The starting design was a 118-residue nanobody modelled against a mostly helical face of a tetracycline repressor-like C-terminal domain-containing protein from Kribbella.

Target: MTPDHPTDQNAVRNLDSPRQLADWAQTLVAHHKRQLASPAPSPRPAGIDDSSSASLHRTWDDLSAGFVSLQHKNLLVDGADPAVLATAFMAALQGGYLLSAIARHTGPLEIAVEMALRQVARSLTDEPPRPHDRSHR

Starting nanobody: QVQLVETGGGLVQAGGSLRLSCATSGFTSDPYDSGWYRQAPGKERELVASISFSGSINYADSVKGRFTISRDNAKNTISLEMNSLKPDDTAVYYCNIKDILDERGQNWGQGTQVTVSS

Numbering runs sequentially along each chain, with no antibody scheme. All structures and binding effects here were computed, and none was measured.

In the binder's CDR1, Ser29 hydrogen-bonded to target Asp23 and Gln26, Asp30 formed a salt bridge with Arg19, and Pro31 rested on Ala22. Binder Asp33 paired with target Arg118, though close to the like-charged Glu114. In CDR2, Ser52 and Ser54 hydrogen-bonded to target Glu114, while Phe53 lay across Gln26, Glu114 and Leu117. From CDR3, Ile100 leaned on target Arg118, and Leu101 on Pro18 and Leu117. All edits below were to the binder, each trial building on the baseline, the best design up to that point.

With Pro31Asp + Asp33Glu, the predicted complex appeared far less stable than the baseline. The variant had no reliable placement, so its contacts could not be read. Possibly a charge was unwelcome beside nonpolar target Ala22, or the longer acid at 33 upset the balance between attraction to Arg118 and repulsion from Glu114.

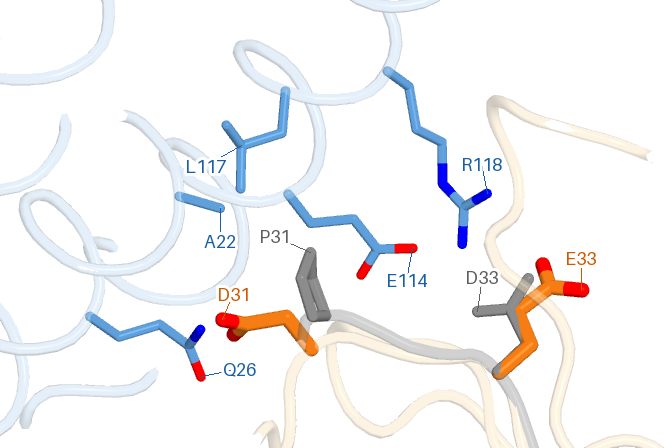
Pro31Asp + Asp33Glu laid onto the earlier pose near target Ala22, Glu114 and Arg118, with old side chains gray, new ones orange and target residues blue. Only one of the repeated predictions is pictured each time, with dashes for its possible hydrogen bonds; only those that persist from model to model count as bonds in the text.

Asp30Trp + Pro31Leu + Asp99Glu was predicted to make the binder far less sticky. No dependable pose emerged. Tryptophan put a bulky ring where an acid had paired with target Arg19, and leucine freed the backbone that proline had constrained. Asp99, in CDR3, had no steady target contact, and the three effects could not be separated.

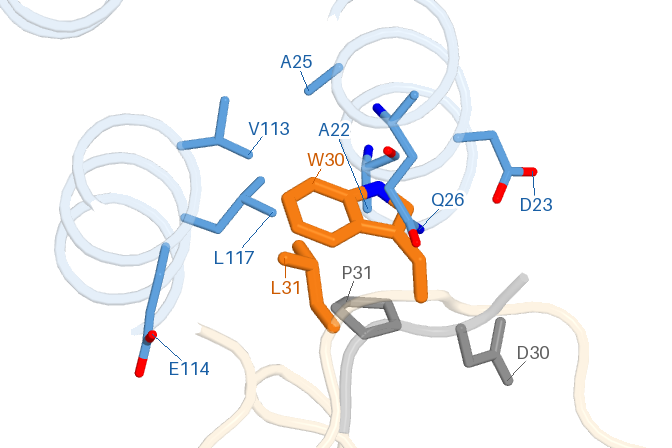
Asp30Trp and Pro31Leu overlaid on the earlier pose beside target Ala22, Asp23 and Gln26.

The Phe53Asn + Ser54Leu variant looked like a far worse binder in the prediction. Its position on the target was uncertain. Asparagine removed the ring covering target Gln26, Glu114 and Leu117, while leucine may have crowded the spot where serine had fitted against Glu110, Ile111 and Glu114.

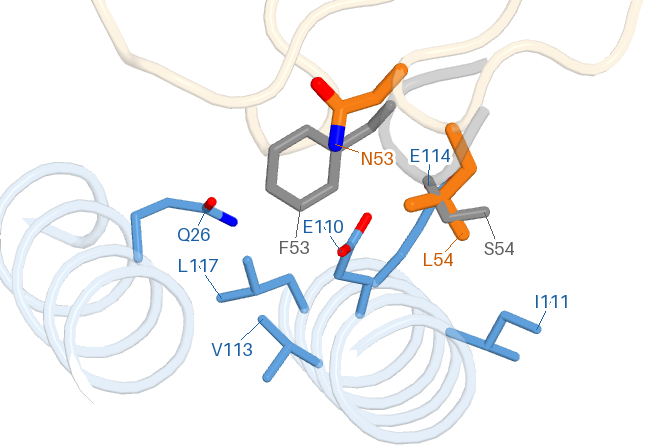
Phe53Asn + Ser54Leu among target Gln26, Glu110, Ile111, Glu114 and Leu117.

Carrying Phe53Thr + Asp99Glu, the modelled complex appeared far less stable. It too lacked a clear pose. Threonine is probably too short to span the surface that phenylalanine covered, although the edit at 99 could have contributed.

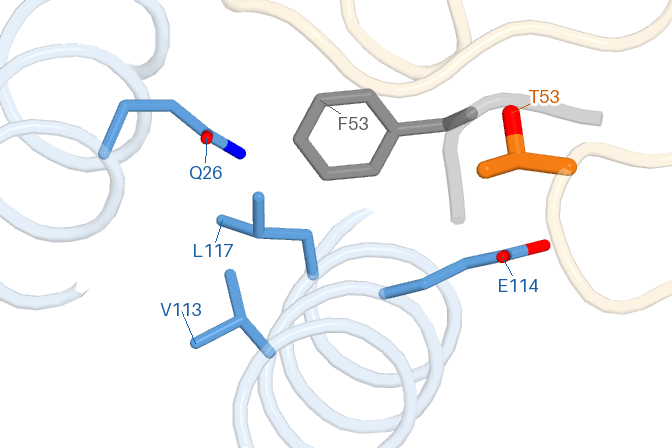
Phe53Thr with target Gln26, Glu114 and Leu117.

Phe53Val + Leu101Ile left the binder far less sticky, as computed. No trustworthy contacts remained to compare. Both replacements were hydrophobic, so greasiness alone was evidently not enough. Valine lacks the ring's reach, and isoleucine branches closer to the backbone than the leucine that had met target Pro18 and Leu117.

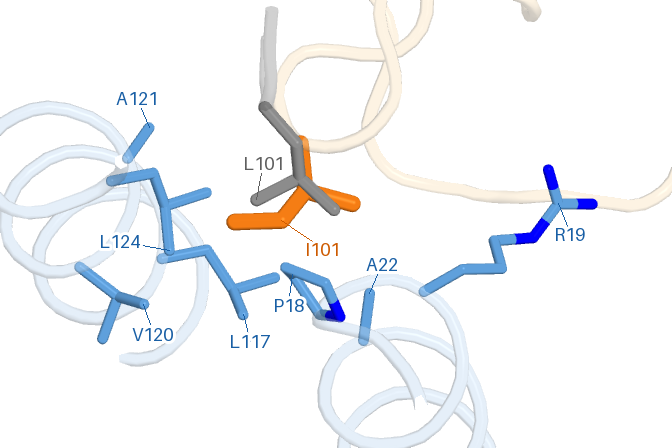
Leu101Ile near target Pro18, Leu117, Ala121 and Leu124.

The Asp30Glu + Pro31Ser + Ile100Glu variant was predicted to be a far worse binder. It could not be placed with confidence. Position 30 kept its charge, but the residues against target Ala22 and Arg118 both turned polar. A glutamate near an arginine sounds attractive, yet this one may also have been repelled by target Glu114.

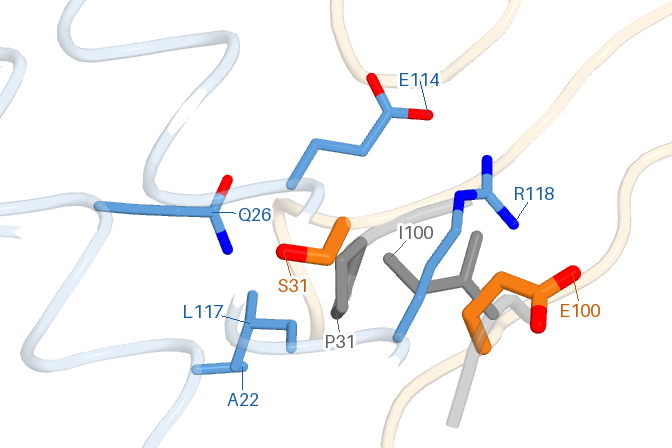
Pro31Ser and Ile100Glu laid onto the earlier pose by target Ala22, Glu114 and Arg118.

With Ser29Val + Ile100Val, the computed complex appeared far less stable. Its arrangement was unresolved. Valine at 29 had no hydroxyl to offer target Asp23, and valine at 100 had less carbon to lay against Arg118. Such modest changes did not obviously explain so large a drop.

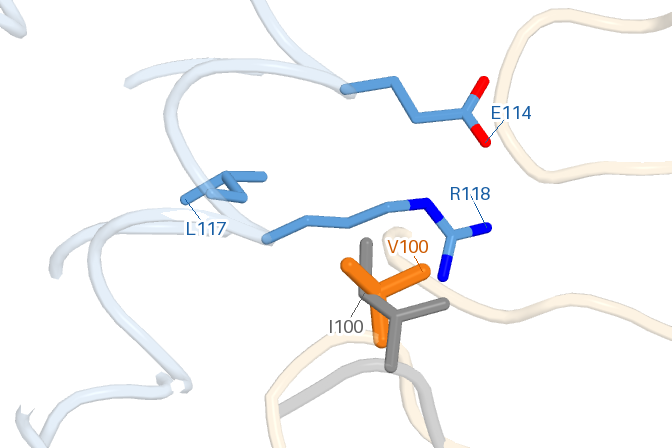
Ile100Val beside target Glu114, Leu117 and Arg118.

Ser29Asn + Asp30Asn made the binder about as sticky as the baseline in the prediction. Asn29 lost serine's hydrogen bonds and only brushed target Arg19 and Gln26, while Asn30 replaced the salt bridge to Arg19 with a hydrogen bond. Those original polar contacts therefore seemed dispensable, and the baseline stayed.

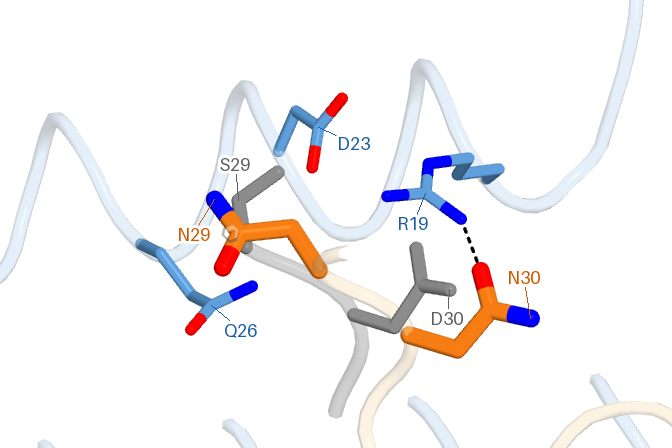
Ser29Asn + Asp30Asn facing target Arg19, Asp23 and Gln26.

The Asp33Ala + Asn107Gly variant looked like a far worse binder when modelled. It found no convincing pose. Alanine removed the repulsion from target Glu114 but also the salt bridge to Arg118, which may have mattered more. Asn107 had no steady target contact, though glycine there could have loosened CDR3.

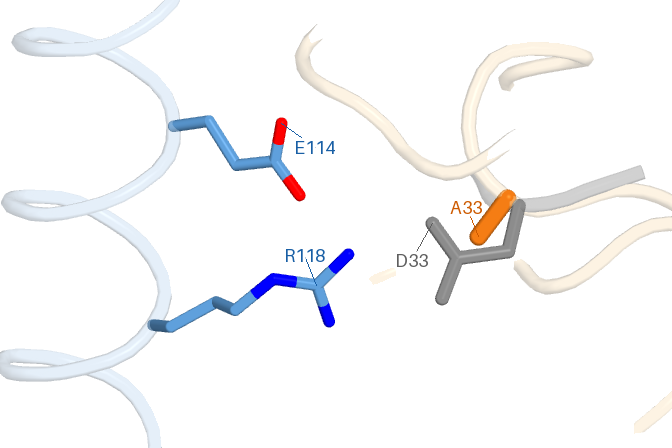
Asp33Ala overlaid on the earlier pose next to target Glu114 and Arg118.

Carrying Asp30Glu + Ser54Ala, the predicted complex appeared more stable. Glu30 still lay against target Arg19, without the salt bridge. Ala54 gave up a side-chain hydrogen bond to Glu114 but kept the backbone one, along with its fit against Glu110, Ile111 and Glu114. Small size seemed to matter more at 54 than the hydroxyl, although no new contact at either position explained the gain. This became the baseline.

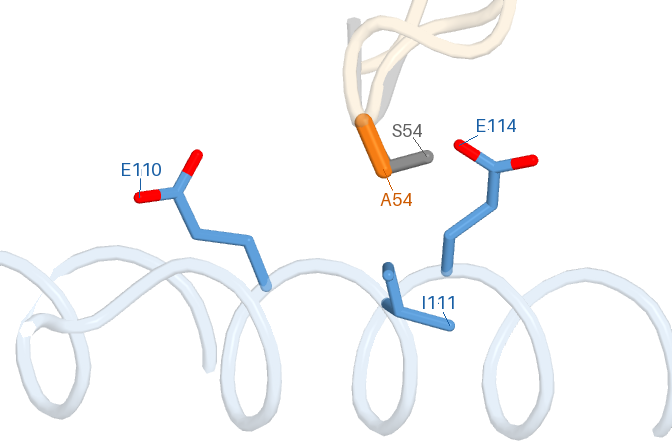
Ser54Ala against target Glu110, Ile111 and Glu114.

Ser52Leu + Ala54His was computed to make the binder far less sticky. No reliable placement survived. Leucine could not repeat Ser52's hydrogen bond to target Glu114, and histidine may have been too large for the space alanine occupied.

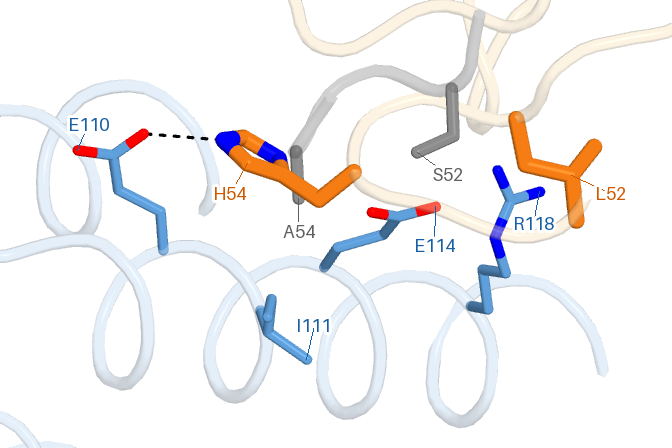
Ser52Leu + Ala54His around target Glu110, Ile111, Glu114 and Arg118.

The Ser29Asp + Glu30Leu variant looked like a worse binder in the model. Asp29 only grazed target Gln26, as Ser29 did in this baseline, and Leu30 still lay against Arg19. Further away, binder Ala54 lost touch with target Glu110. That suggested a small shift of the whole binder, but the edited positions offered no clear explanation.

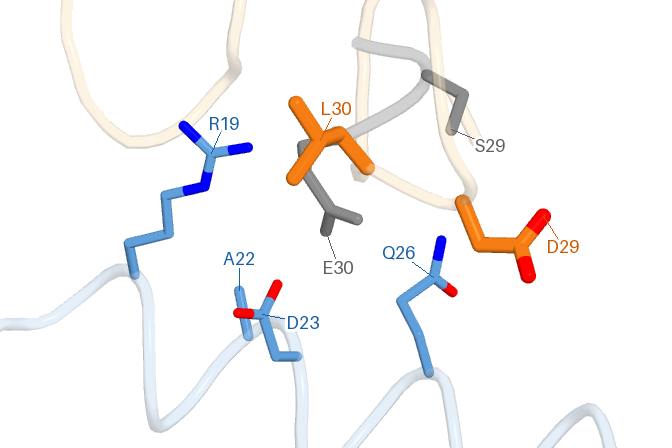
Ser29Asp + Glu30Leu near target Arg19, Asp23 and Gln26.

With Pro31Ile + Phe53Tyr + Gly105Glu, the modelled complex appeared more stable. Where proline had touched only target Ala22, Ile31 also reached Ala25, Gln26 and Leu117. Tyr53 kept the backbone hydrogen bond to Glu114, its ring moving from Gln26 and Glu114 to Glu110. Position 105, in CDR3, stayed without a steady contact. Elsewhere, binder Leu101 gained target Leu124 and Glu30 left Arg19. Broader nonpolar contact plausibly helped, though no edit could be credited alone, and all three were carried forward.

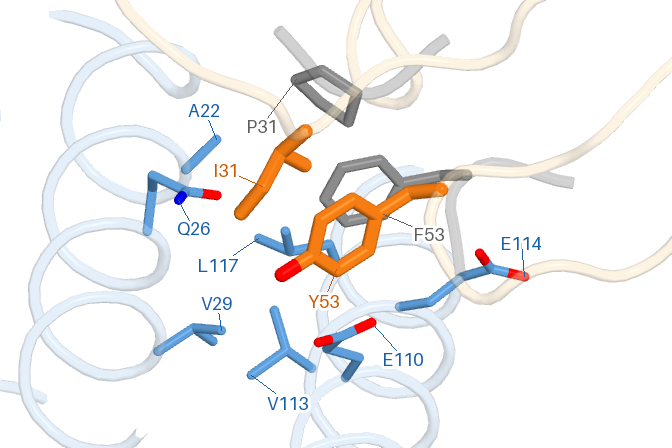
Pro31Ile + Phe53Tyr among target Ala22, Gln26, Glu110, Glu114 and Leu117.

Ala54Leu + Asp99Arg rendered the binder far less sticky in the prediction. The variant had no dependable pose. Bulk at 54 again may have crowded target Glu110, Ile111 and Glu114. Also, binder Asp99 had formed a salt bridge with target Arg19 in this baseline, and arginine would turn that attraction into repulsion.

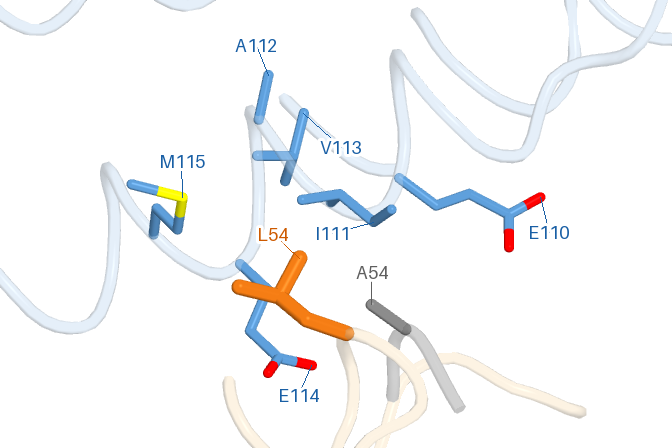
Ala54Leu laid onto the earlier pose by target Glu110, Ile111 and Glu114.

The Glu30Pro + Ile57Thr variant was predicted to be a better binder. Glu30 had only skimmed target Gln26 and Lys33, whereas Pro30 settled against Arg19, Ala22, Asp23 and Gln26. Its compact ring may have fitted the helix surface and steadied CDR1. Position 57, in CDR2, had no steady contact before or after, but an indirect effect remained possible. Both edits were kept.

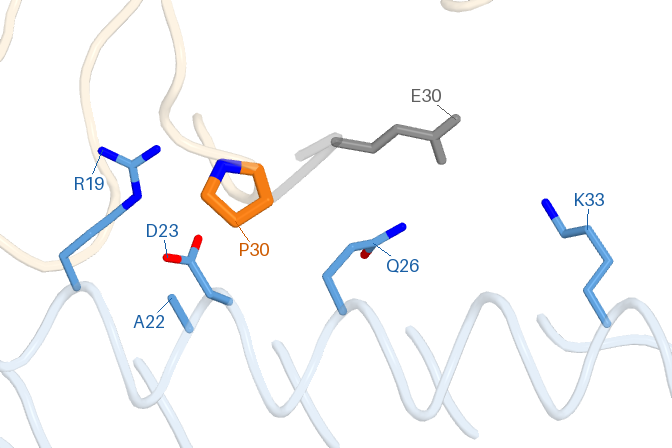
Glu30Pro against target Arg19, Ala22, Asp23 and Gln26.

That design was the best overall, with a confidently modelled interface and far better predicted binding than the start. It carried Asp30Pro + Pro31Ile + Phe53Tyr + Ser54Ala + Ile57Thr + Gly105Glu.

Final nanobody: QVQLVETGGGLVQAGGSLRLSCATSGFTSPIYDSGWYRQAPGKERELVASISYAGSTNYADSVKGRFTISRDNAKNTISLEMNSLKPDDTAVYYCNIKDILDEREQNWGQGTQVTVSS

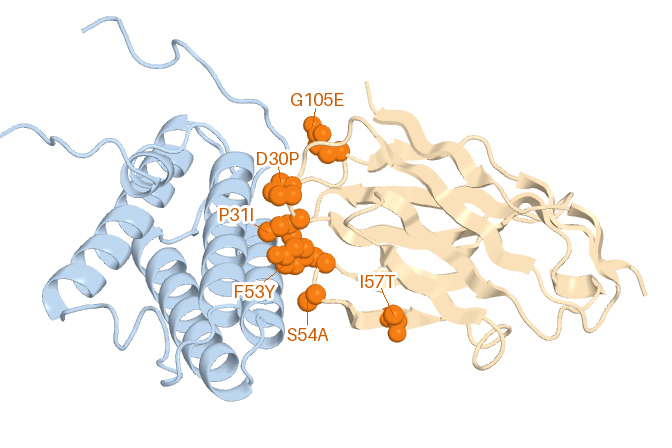
The whole final complex, with the target pale blue, the binder pale orange and side chains that differ from the start as orange spheres.

Since edits always came in groups, the preferences at single positions are inferences. The predictions favor compact, nonpolar CDR1 contacts: proline at binder position 30 along the target helix from Arg19 to Gln26, and isoleucine at 31 against Ala22 and Leu117, with Thr28 hydrogen-bonding to Arg19. In CDR2, they favor Ser52 bonded to target Glu114, an aromatic at 53 and a small residue at 54. Tyr53 ended up hydrogen-bonded to target Gln26, and the backbones of both 53 and 54 to Glu114. They also favor keeping binder Asp33 paired with target Arg118, Ile100 against Glu114, Leu117 and Arg118, and Leu101 on the hydrophobic patch of Pro18, Leu117, Ala121 and Leu124, while binder Arg104 reaches the backbone of target Asp126. The changes to avoid, on this evidence, are losing the ring at 53, adding bulk at 52 or 54, putting polar residues at 31 or 100, and replacing Asp33.